# Minibinder design review: a Roadblock/LC7 domain target

An isoleucine on an exposed strand edge sits at the middle of this site, offering both its backbone and its hydrophobic side chain, with a loop on one side and a charged helix on the other. The target is a Roadblock/LC7 domain-containing protein from Nitrososphaerota.

Target sequence: MNKELWAKTITIHRKKCEKILSISNEIRYVGAFNEYGRTISGKIKSGVKPIFSSNAVREEFFAIASLMKLREKSAKALGDVDFITINHNKIIILLFYKNRITYYITISPKTKLNSILINKIKKLIIQE

Starting minibinder, 73 residues: MSNEEFKRLARENKDKLSEEDKERMKDYLREYVKAFEGFPYVGVDKDGNIVFASDKEEAEIIKKEENYPVFEF

Predicted structure:
């Protein structure tokens, strides 16, 4: 791997995570992981406690990356994945997928997800 | 240390943080480092948000571009 290209790629995703985290006080974590579930960049809102153990995080991200690969196989028929929400009683998980990168975003369950928030996040992810 | 005290230290100029304060900040961060294996460098922005750097090169980029501390674990 070209080290310079990799460093630029990480910096791009780090800055995107930073901007997404800034959209709302209710966003707890924003991370980007690759097609193997390996975190590229991540940022945690001040005061937020880690959700999982390191093993649970690795397993969760690998499973989601595998799901996104499966969705990609259907994209010719269904179009690209827009977004996925996973709604737990204690947390909302919002997932976006582009160019084999998954953005994993956790949000306070008090937040009502709406198209304005989702579109703001989408626009930040697609920026060059 | 409380989140309020952590945020106060995060807002300080990184060059004015005492070594004692830096160690206190590292202790606060240890649970986050444990949760995100493979990230030996952790930055803290002015609002106390926690930024993971994957390697030394990313950590140096953050230090150069941002005026906040990056801790090695």
């Amino acid at each position: 791997m070209n080290k310079e290209l990799w460093a630029k790629t990480i910096t791009i995703h780090r800055k995107k995570c930073e901007k997404i985290l800034s959209i709302s006080n209710e966003i707890r974590y924003v991370g980007a992981f690759n097609e193997y579930g390996r975190t590229i960049s991540g940022k945690i809102k001040s005061g937020v406690k880690p959700i999982f153990s390191s093993n649970a995080v690795r397993e969760e991200f690998f499973a989601i990356a595998s799901l996104m690969k499966l969705r990609e196989k259907s994209a010719k028929a269904l179009g690209d994945v827009d977004f996925i929400t996973i709604n737990h009683n204690k947390i909302i998980i919002l997932l976006f997928y582009k160019n084999r990168i998954t953005y994993y975003i956790t949000i306070s369950p008090k937040t009502k997800l709406n198209s304005i928030l989702i579109n703001k996040i989408k626009k930040l992810i697609i920026q060059e | 240390m409380s989140n309020e005290e952590f945020k106060r230290l995060a807002r300080e100029n990184k060059d004015k943080l005492s070594e004692e304060d830096k160690e206190r900040m590292k202790d606060y961060l240890r649970e986050y480092v444990k949760a995100f294996e493979g990230f030996p460098y952790v930055g803290v922005d002015k609002d106390g948000n926690i930024v993971f750097a994957s390697d030394k090169e990313e950590a140096e980029i953050i230090k150069k571009e941002e005026n906040y501390p990056v801790f090695e674990f």

All structures and outcomes here come from computation, and no affinity was measured.

In the starting design, binder strand 2 paired with the backbone of target G42 and I44. Binder helix 2 covered target I44, V48 and P50, while helix 3 faced target T11, R14 and K15. Every mutation was made in the binder, and each step was built on and compared with the best design so far.

## Step 1: E37Y

Binder E37, in the loop after helix 2, rested against target S54 and formed a salt bridge with R58. With tyrosine there, computed binding stayed about level, and the mutation was not kept. The ring lay against target R58, perhaps making up for the lost charge pair.

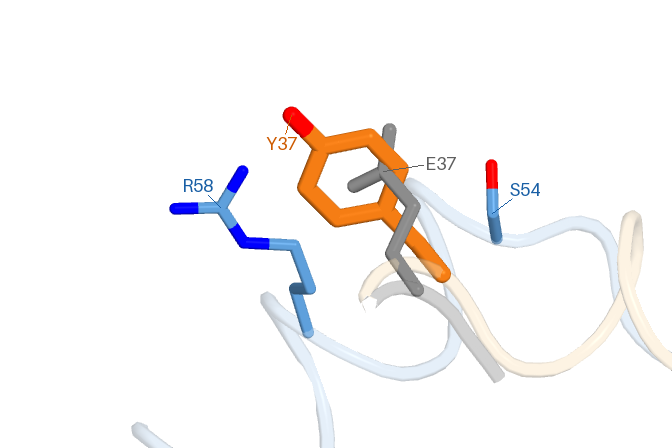
E37Y, with the old side chain in gray, the new one in orange, and target S54 and R58 in blue. Throughout, dashed lines are the polar contacts of just the one model drawn; the text follows the consensus of the predictions, so the two can differ.

## Step 2: G48T

G48, in binder strand 2, hydrogen-bonded to target S46 through its backbone. The threonine variant was a poorer predicted binder and was set aside. T48 added a hydrogen bond to target S46, but binder K7 and N49 lost their contacts with that serine. A side chain here may disturb the fit against the target loop.

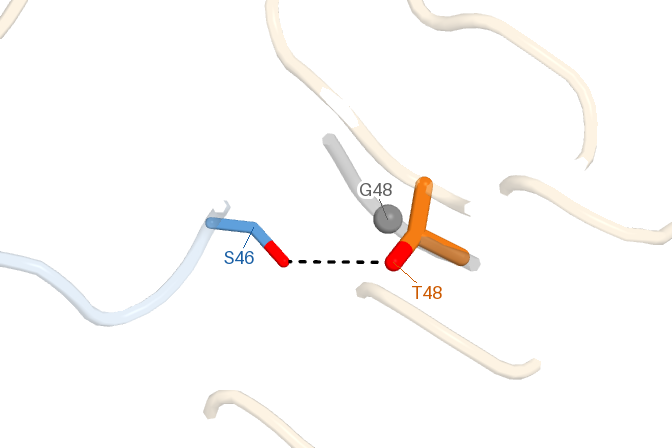
G48T beside target S46.

## Step 3: G48P

The same glycine, with its backbone bond to target S46, became proline. This variant underperformed in silico, so glycine stayed. P48 still bonded to target S46, but binder N49 lost its contacts with target K43 and S46. Proline and threonine both restrict the backbone, which suggests that glycine's flexibility or small size suited this spot.

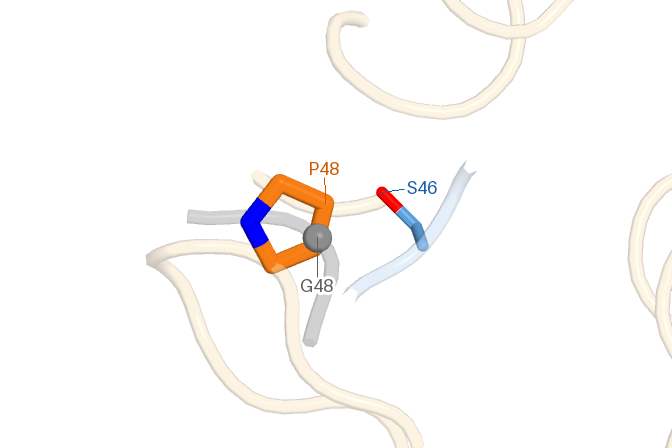
G48P beside target S46.

## Step 4: E31W

E31, on binder helix 2, leaned on target P50. Tryptophan made little difference to computed binding and was not retained. It touched target K49 as well as P50, but this extra contact may have been too exposed to matter.

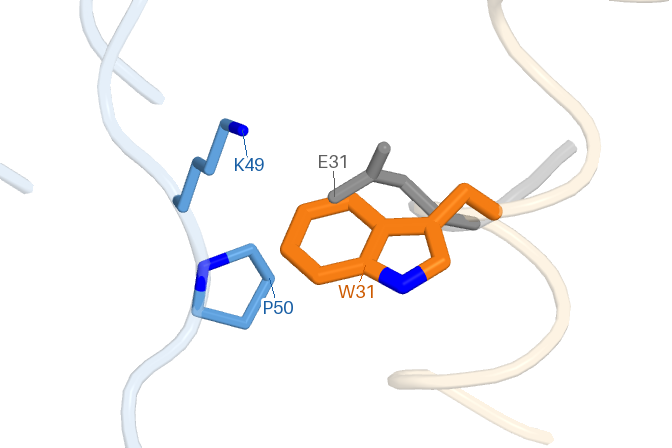
E31W with target K49 and P50.

## Step 5: F36R + I50T

Binder loop residue F36 lay against target Y29 and I44, and I50 in strand 2 paired with the backbone of target I44. Computed binding went down, and both mutations were dropped. R36 hydrogen-bonded to target Y29 and reached V57 but left I44, while T50 preserved the strand pairing. Reduced hydrophobic cover around target I44 is a plausible cause, though neither mutation was tested alone.

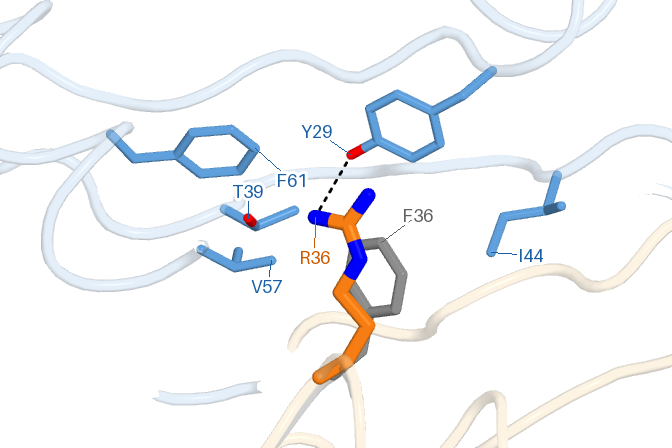
F36R among target Y29, T39, I44, V57 and F61.

## Step 6: E37H

Histidine replaced binder E37, the partner of target S54 and R58. The variant performed about the same in silico and was not adopted. H37 only grazed target S54, so the salt bridge to R58 appeared dispensable.

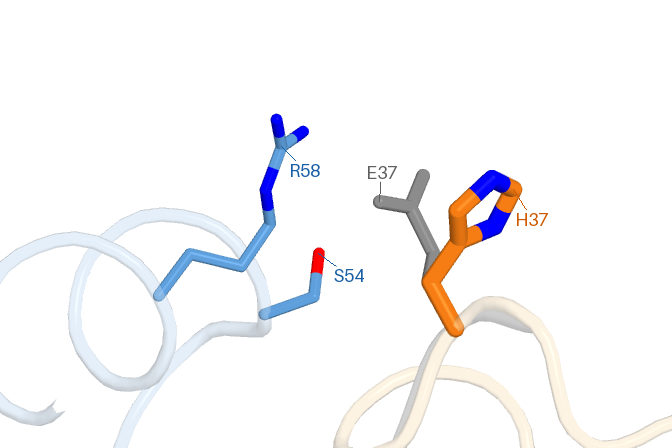
E37H near target S54 and R58.

## Step 7: I50F

Binder I50 met target I44 through a backbone hydrogen bond. Phenylalanine gave a far poorer predicted binder and was discarded. F50 kept that bond and added packing against target I44, yet binder N3, K7 and E31 lost their packing against target G47, S46 and P50, respectively. The rigid, bulky ring may have displaced the binder's helices from the target loop.

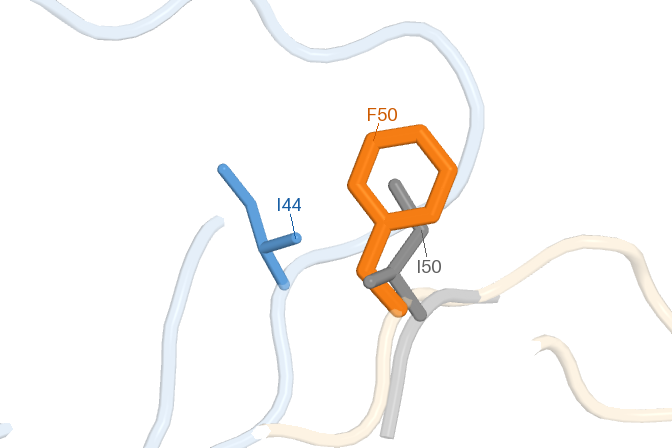
I50F next to target I44.

## Step 8: N49F + E58T

N49, in binder strand 2, touched target L21, K43 and K45 and hydrogen-bonded to the S46 backbone. Binder E58, on helix 3, touched target I10, hydrogen-bonded to T11 and formed a salt bridge with R14. The pair underperformed in silico and was not kept. F49 retained the packing and T58 still met target I10, but the polar bonds at both positions were gone. Either loss could have contributed.

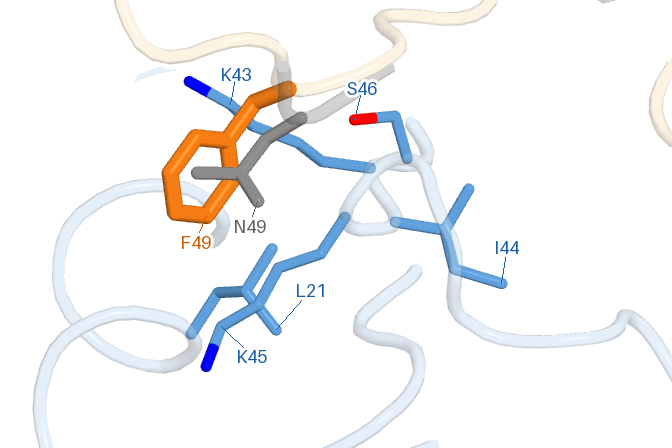
N49F among target L21, K43, I44, K45 and S46.

## Step 9: E37W

Binder E37, still beside target S54 and R58, became tryptophan. Computed binding was essentially unchanged, and glutamate remained. The indole lay against both target residues. With tyrosine and histidine also neutral, this position seemed tolerant but offered little to gain.

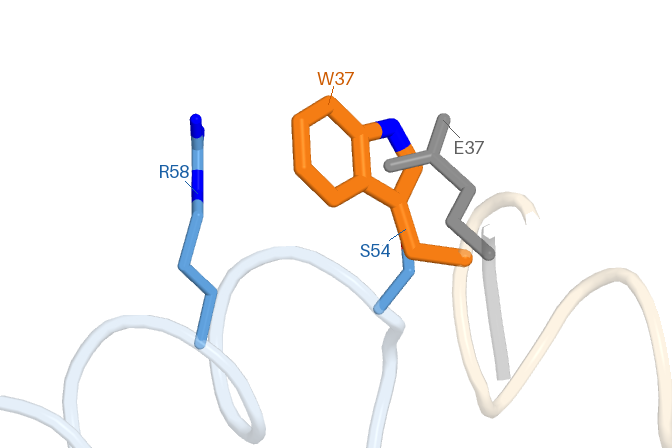
E37W with target S54 and R58.

## Step 10: V51M

V51, in binder strand 2, contacted only target K43. The methionine variant outperformed the start in silico and became the best design so far. M51 also reached target R14, E18 and G42, and the backbone of binder D47 gained a hydrogen bond to target S46. The longer side chain probably filled space between the target's strand and helix.

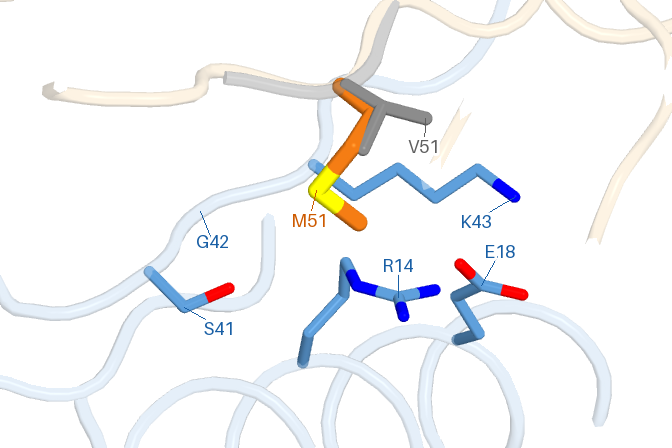
V51M among target R14, E18, S41, G42 and K43.

## Step 11: M51V + I61K

Binder M51, which spanned target R14, E18, G42 and K43, returned to valine, and I61 on helix 3, which only brushed target T11 and R14, became lysine. Computed binding went up, and this design was carried forward. K61 hydrogen-bonded to target T11, while V51 touched target R14 and K43.

The design now differed from the start only by I61K, so lysine accounted for the gain over the start, probably because its long, polar side chain could reach the threonine. Whether the return to valine helped is unknown, since M51 was never combined with K61.

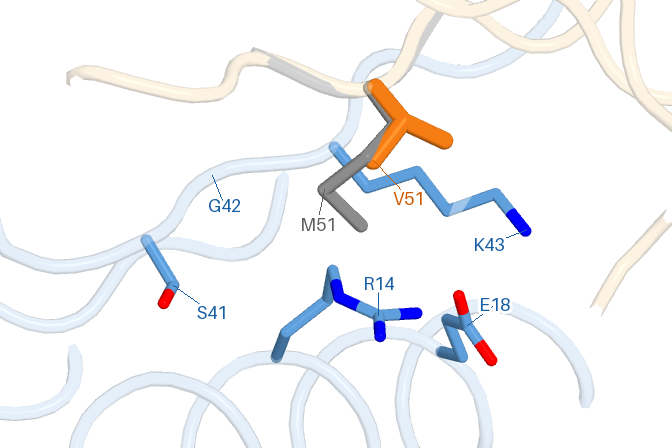
M51V among target R14, E18, S41, G42 and K43.

## Step 12: D47N + E58D

Binder loop residue D47 bonded through its backbone to target S46, and binder E58 engaged target I10, T11 and R14. The result was a comparable predicted binder and was not taken further. N47 scarcely met target S46. The shorter D58 lost target T11 but kept I10 and the R14 salt bridge, which may have been enough.

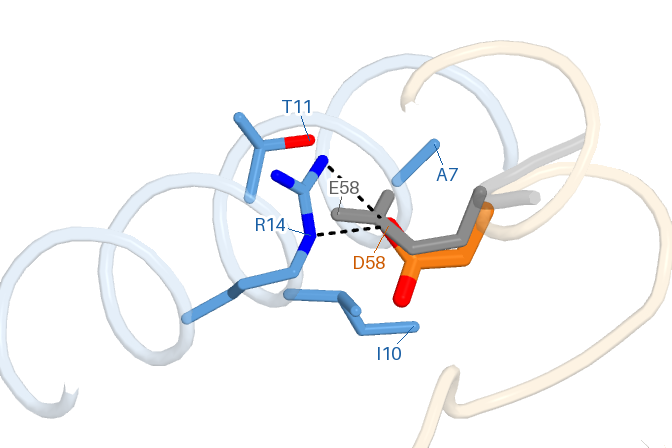
E58D facing target A7, I10, T11 and R14.

## Step 13: D45I

D45, in binder strand 1, formed a salt bridge with target K43. Computed binding fell sharply with isoleucine, which was rejected. The binder could not be placed reliably on the target, so no new contacts could be read. Removing the lysine's charge partner is one possible cause, and disturbing the binder's adjacent turn is another.

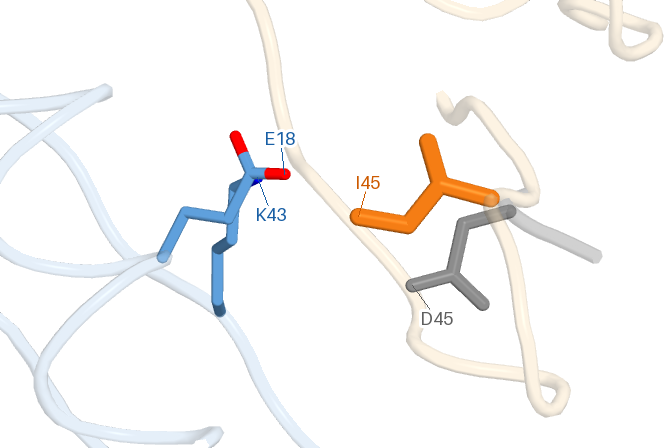
D45I with target E18 and K43.

## Step 14: D45E + G48Y

Binder D45 paired with target K43, while binder G48 made only marginal contact with target S46 in this design. The double mutant greatly underperformed in silico and was dropped. No trustworthy complex emerged, despite the retained negative charge. Glutamate may have been too long, but other replacements of G48 had already fared poorly, so the effects could not be separated.

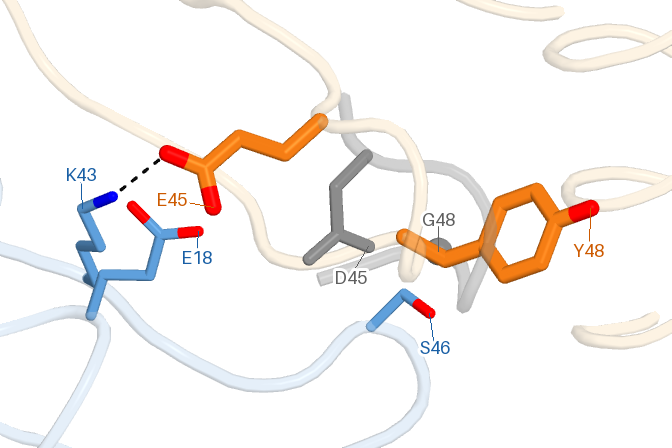
D45E + G48Y with target E18, K43 and S46.

## Step 15: Y32G

Y32, on binder helix 2, nestled against target I44, V48 and P50 and hydrogen-bonded to the V48 backbone. Glycine made this a much poorer predicted binder, so tyrosine stayed. G32 hardly reached target P50, and binder N3, K7 and E31 lost packing against the target loop. The ring probably anchored this region, and glycine may also have loosened the helix.

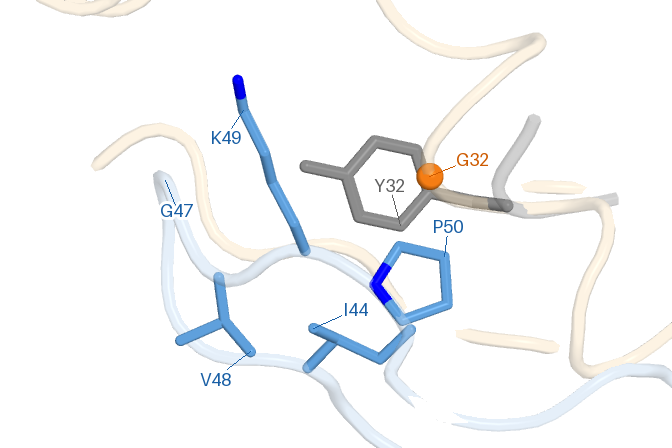
Y32G opposite target I44, G47, V48, K49 and P50.

## Step 16: E57N

E57, on binder helix 3, made only glancing contact with target A7. Computed binding held roughly steady, and the mutation was left out. N57 was equally peripheral, which probably explains why losing the charge mattered little.

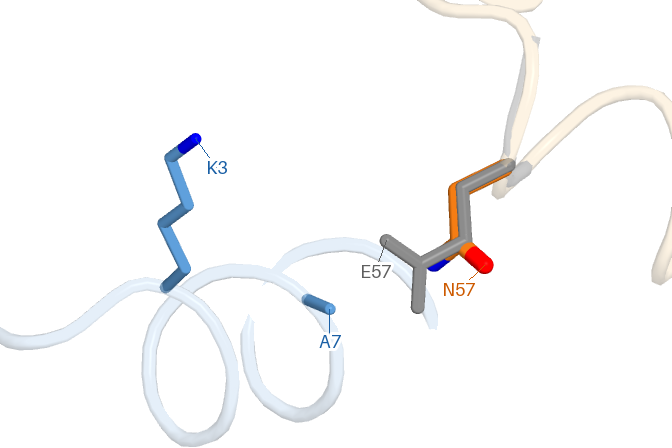
E57N near target K3 and A7.

## Step 17: I50M

Binder I50, the backbone partner of target I44, became methionine. This was a better predicted binder and became the best design so far. M50 kept the pairing and added packing against target I44. Binder F36 and K61 gained packing on target T39 and T11, respectively, and binder Y68 hydrogen-bonded to target E18, although some packing on target G42 and K43 was lost. Phenylalanine had also reached target I44, so methionine's advantage probably lay in being flexible enough to do so without crowding its neighbours.

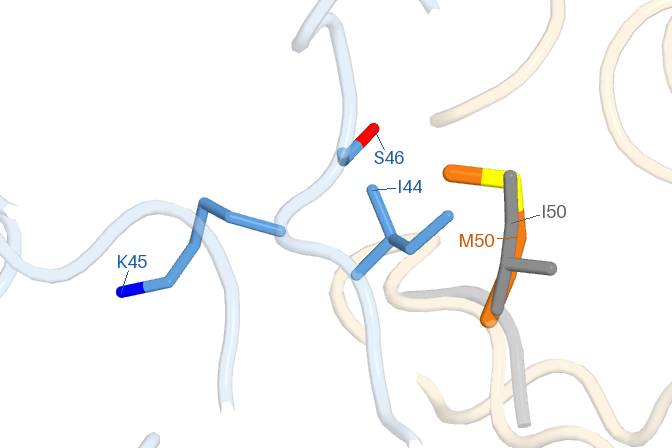
I50M beside target I44, K45 and S46.

## Step 18: E66K

E66, on binder helix 3, formed a salt bridge with target R14 but sat near the like-charged E18. Lysine performed similarly in silico and was not kept. K66 paired with target E18 and sat near R14, and binder Y68 lost its bond to target E18. Attraction and repulsion had swapped partners, apparently with little net effect.

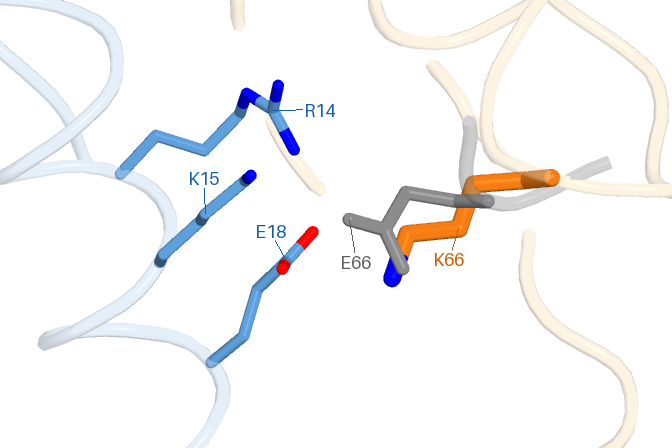
E66K facing target R14, K15 and E18.

## Step 19: F39Y

Binder loop residue F39 rested on target T39 and I40. Computed binding went down steeply with tyrosine, so phenylalanine remained. Y39 hydrogen-bonded to the backbone of target T39 but left I40, and binder F36 lost its contact with target T39. Accommodating the hydroxyl may have pulled both rings out of position.

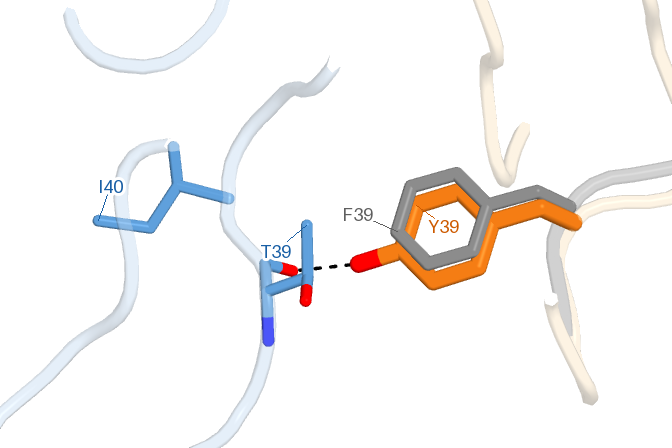
F39Y with target T39 and I40.

## The resulting design

The best design overall came from step 17. It differed from the start by I50M + I61K and was a far better predicted binder, with a confidently modelled interface.

Final sequence: MSNEEFKRLARENKDKLSEEDKERMKDYLREYVKAFEGFPYVGVDKDGNMVFASDKEEAEKIKKEENYPVFEF

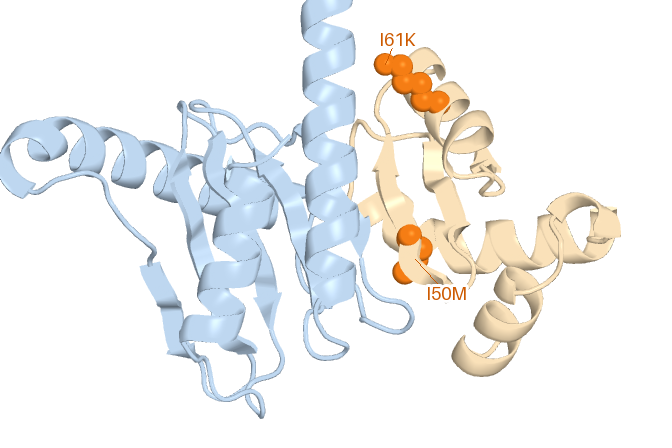
The final complex, with the target in pale blue, the binder in pale orange and the side chains that differ from the start as orange spheres.

## What this target wants from a binder

The predictions favor a strand that pairs with target G42 and I44 through binder F52 and M50, surrounded by closely fitted hydrophobic side chains. These include flexible methionine at binder position 50, Y32 against target I44, V48 and P50, and F39 against target T39 and I40. Binder F36 and N49 also look worth keeping, though each was changed only alongside another mutation.

Among polar contacts, the predictions favor binder D45 opposite target K43, K61 reaching target T11, and probably an acidic residue at binder position 58 for target R14. Binder positions 31, 37, 57 and 66 tolerated the mutations tried without benefit.

The binder changes to avoid are a rigid ring at 50, a hydroxyl on the ring at 39, removal of the ring at 32, a hydrophobic replacement for D45 and the loss of glycine at 48. Several of these made a new contact while disturbing existing ones, and computed binding went down.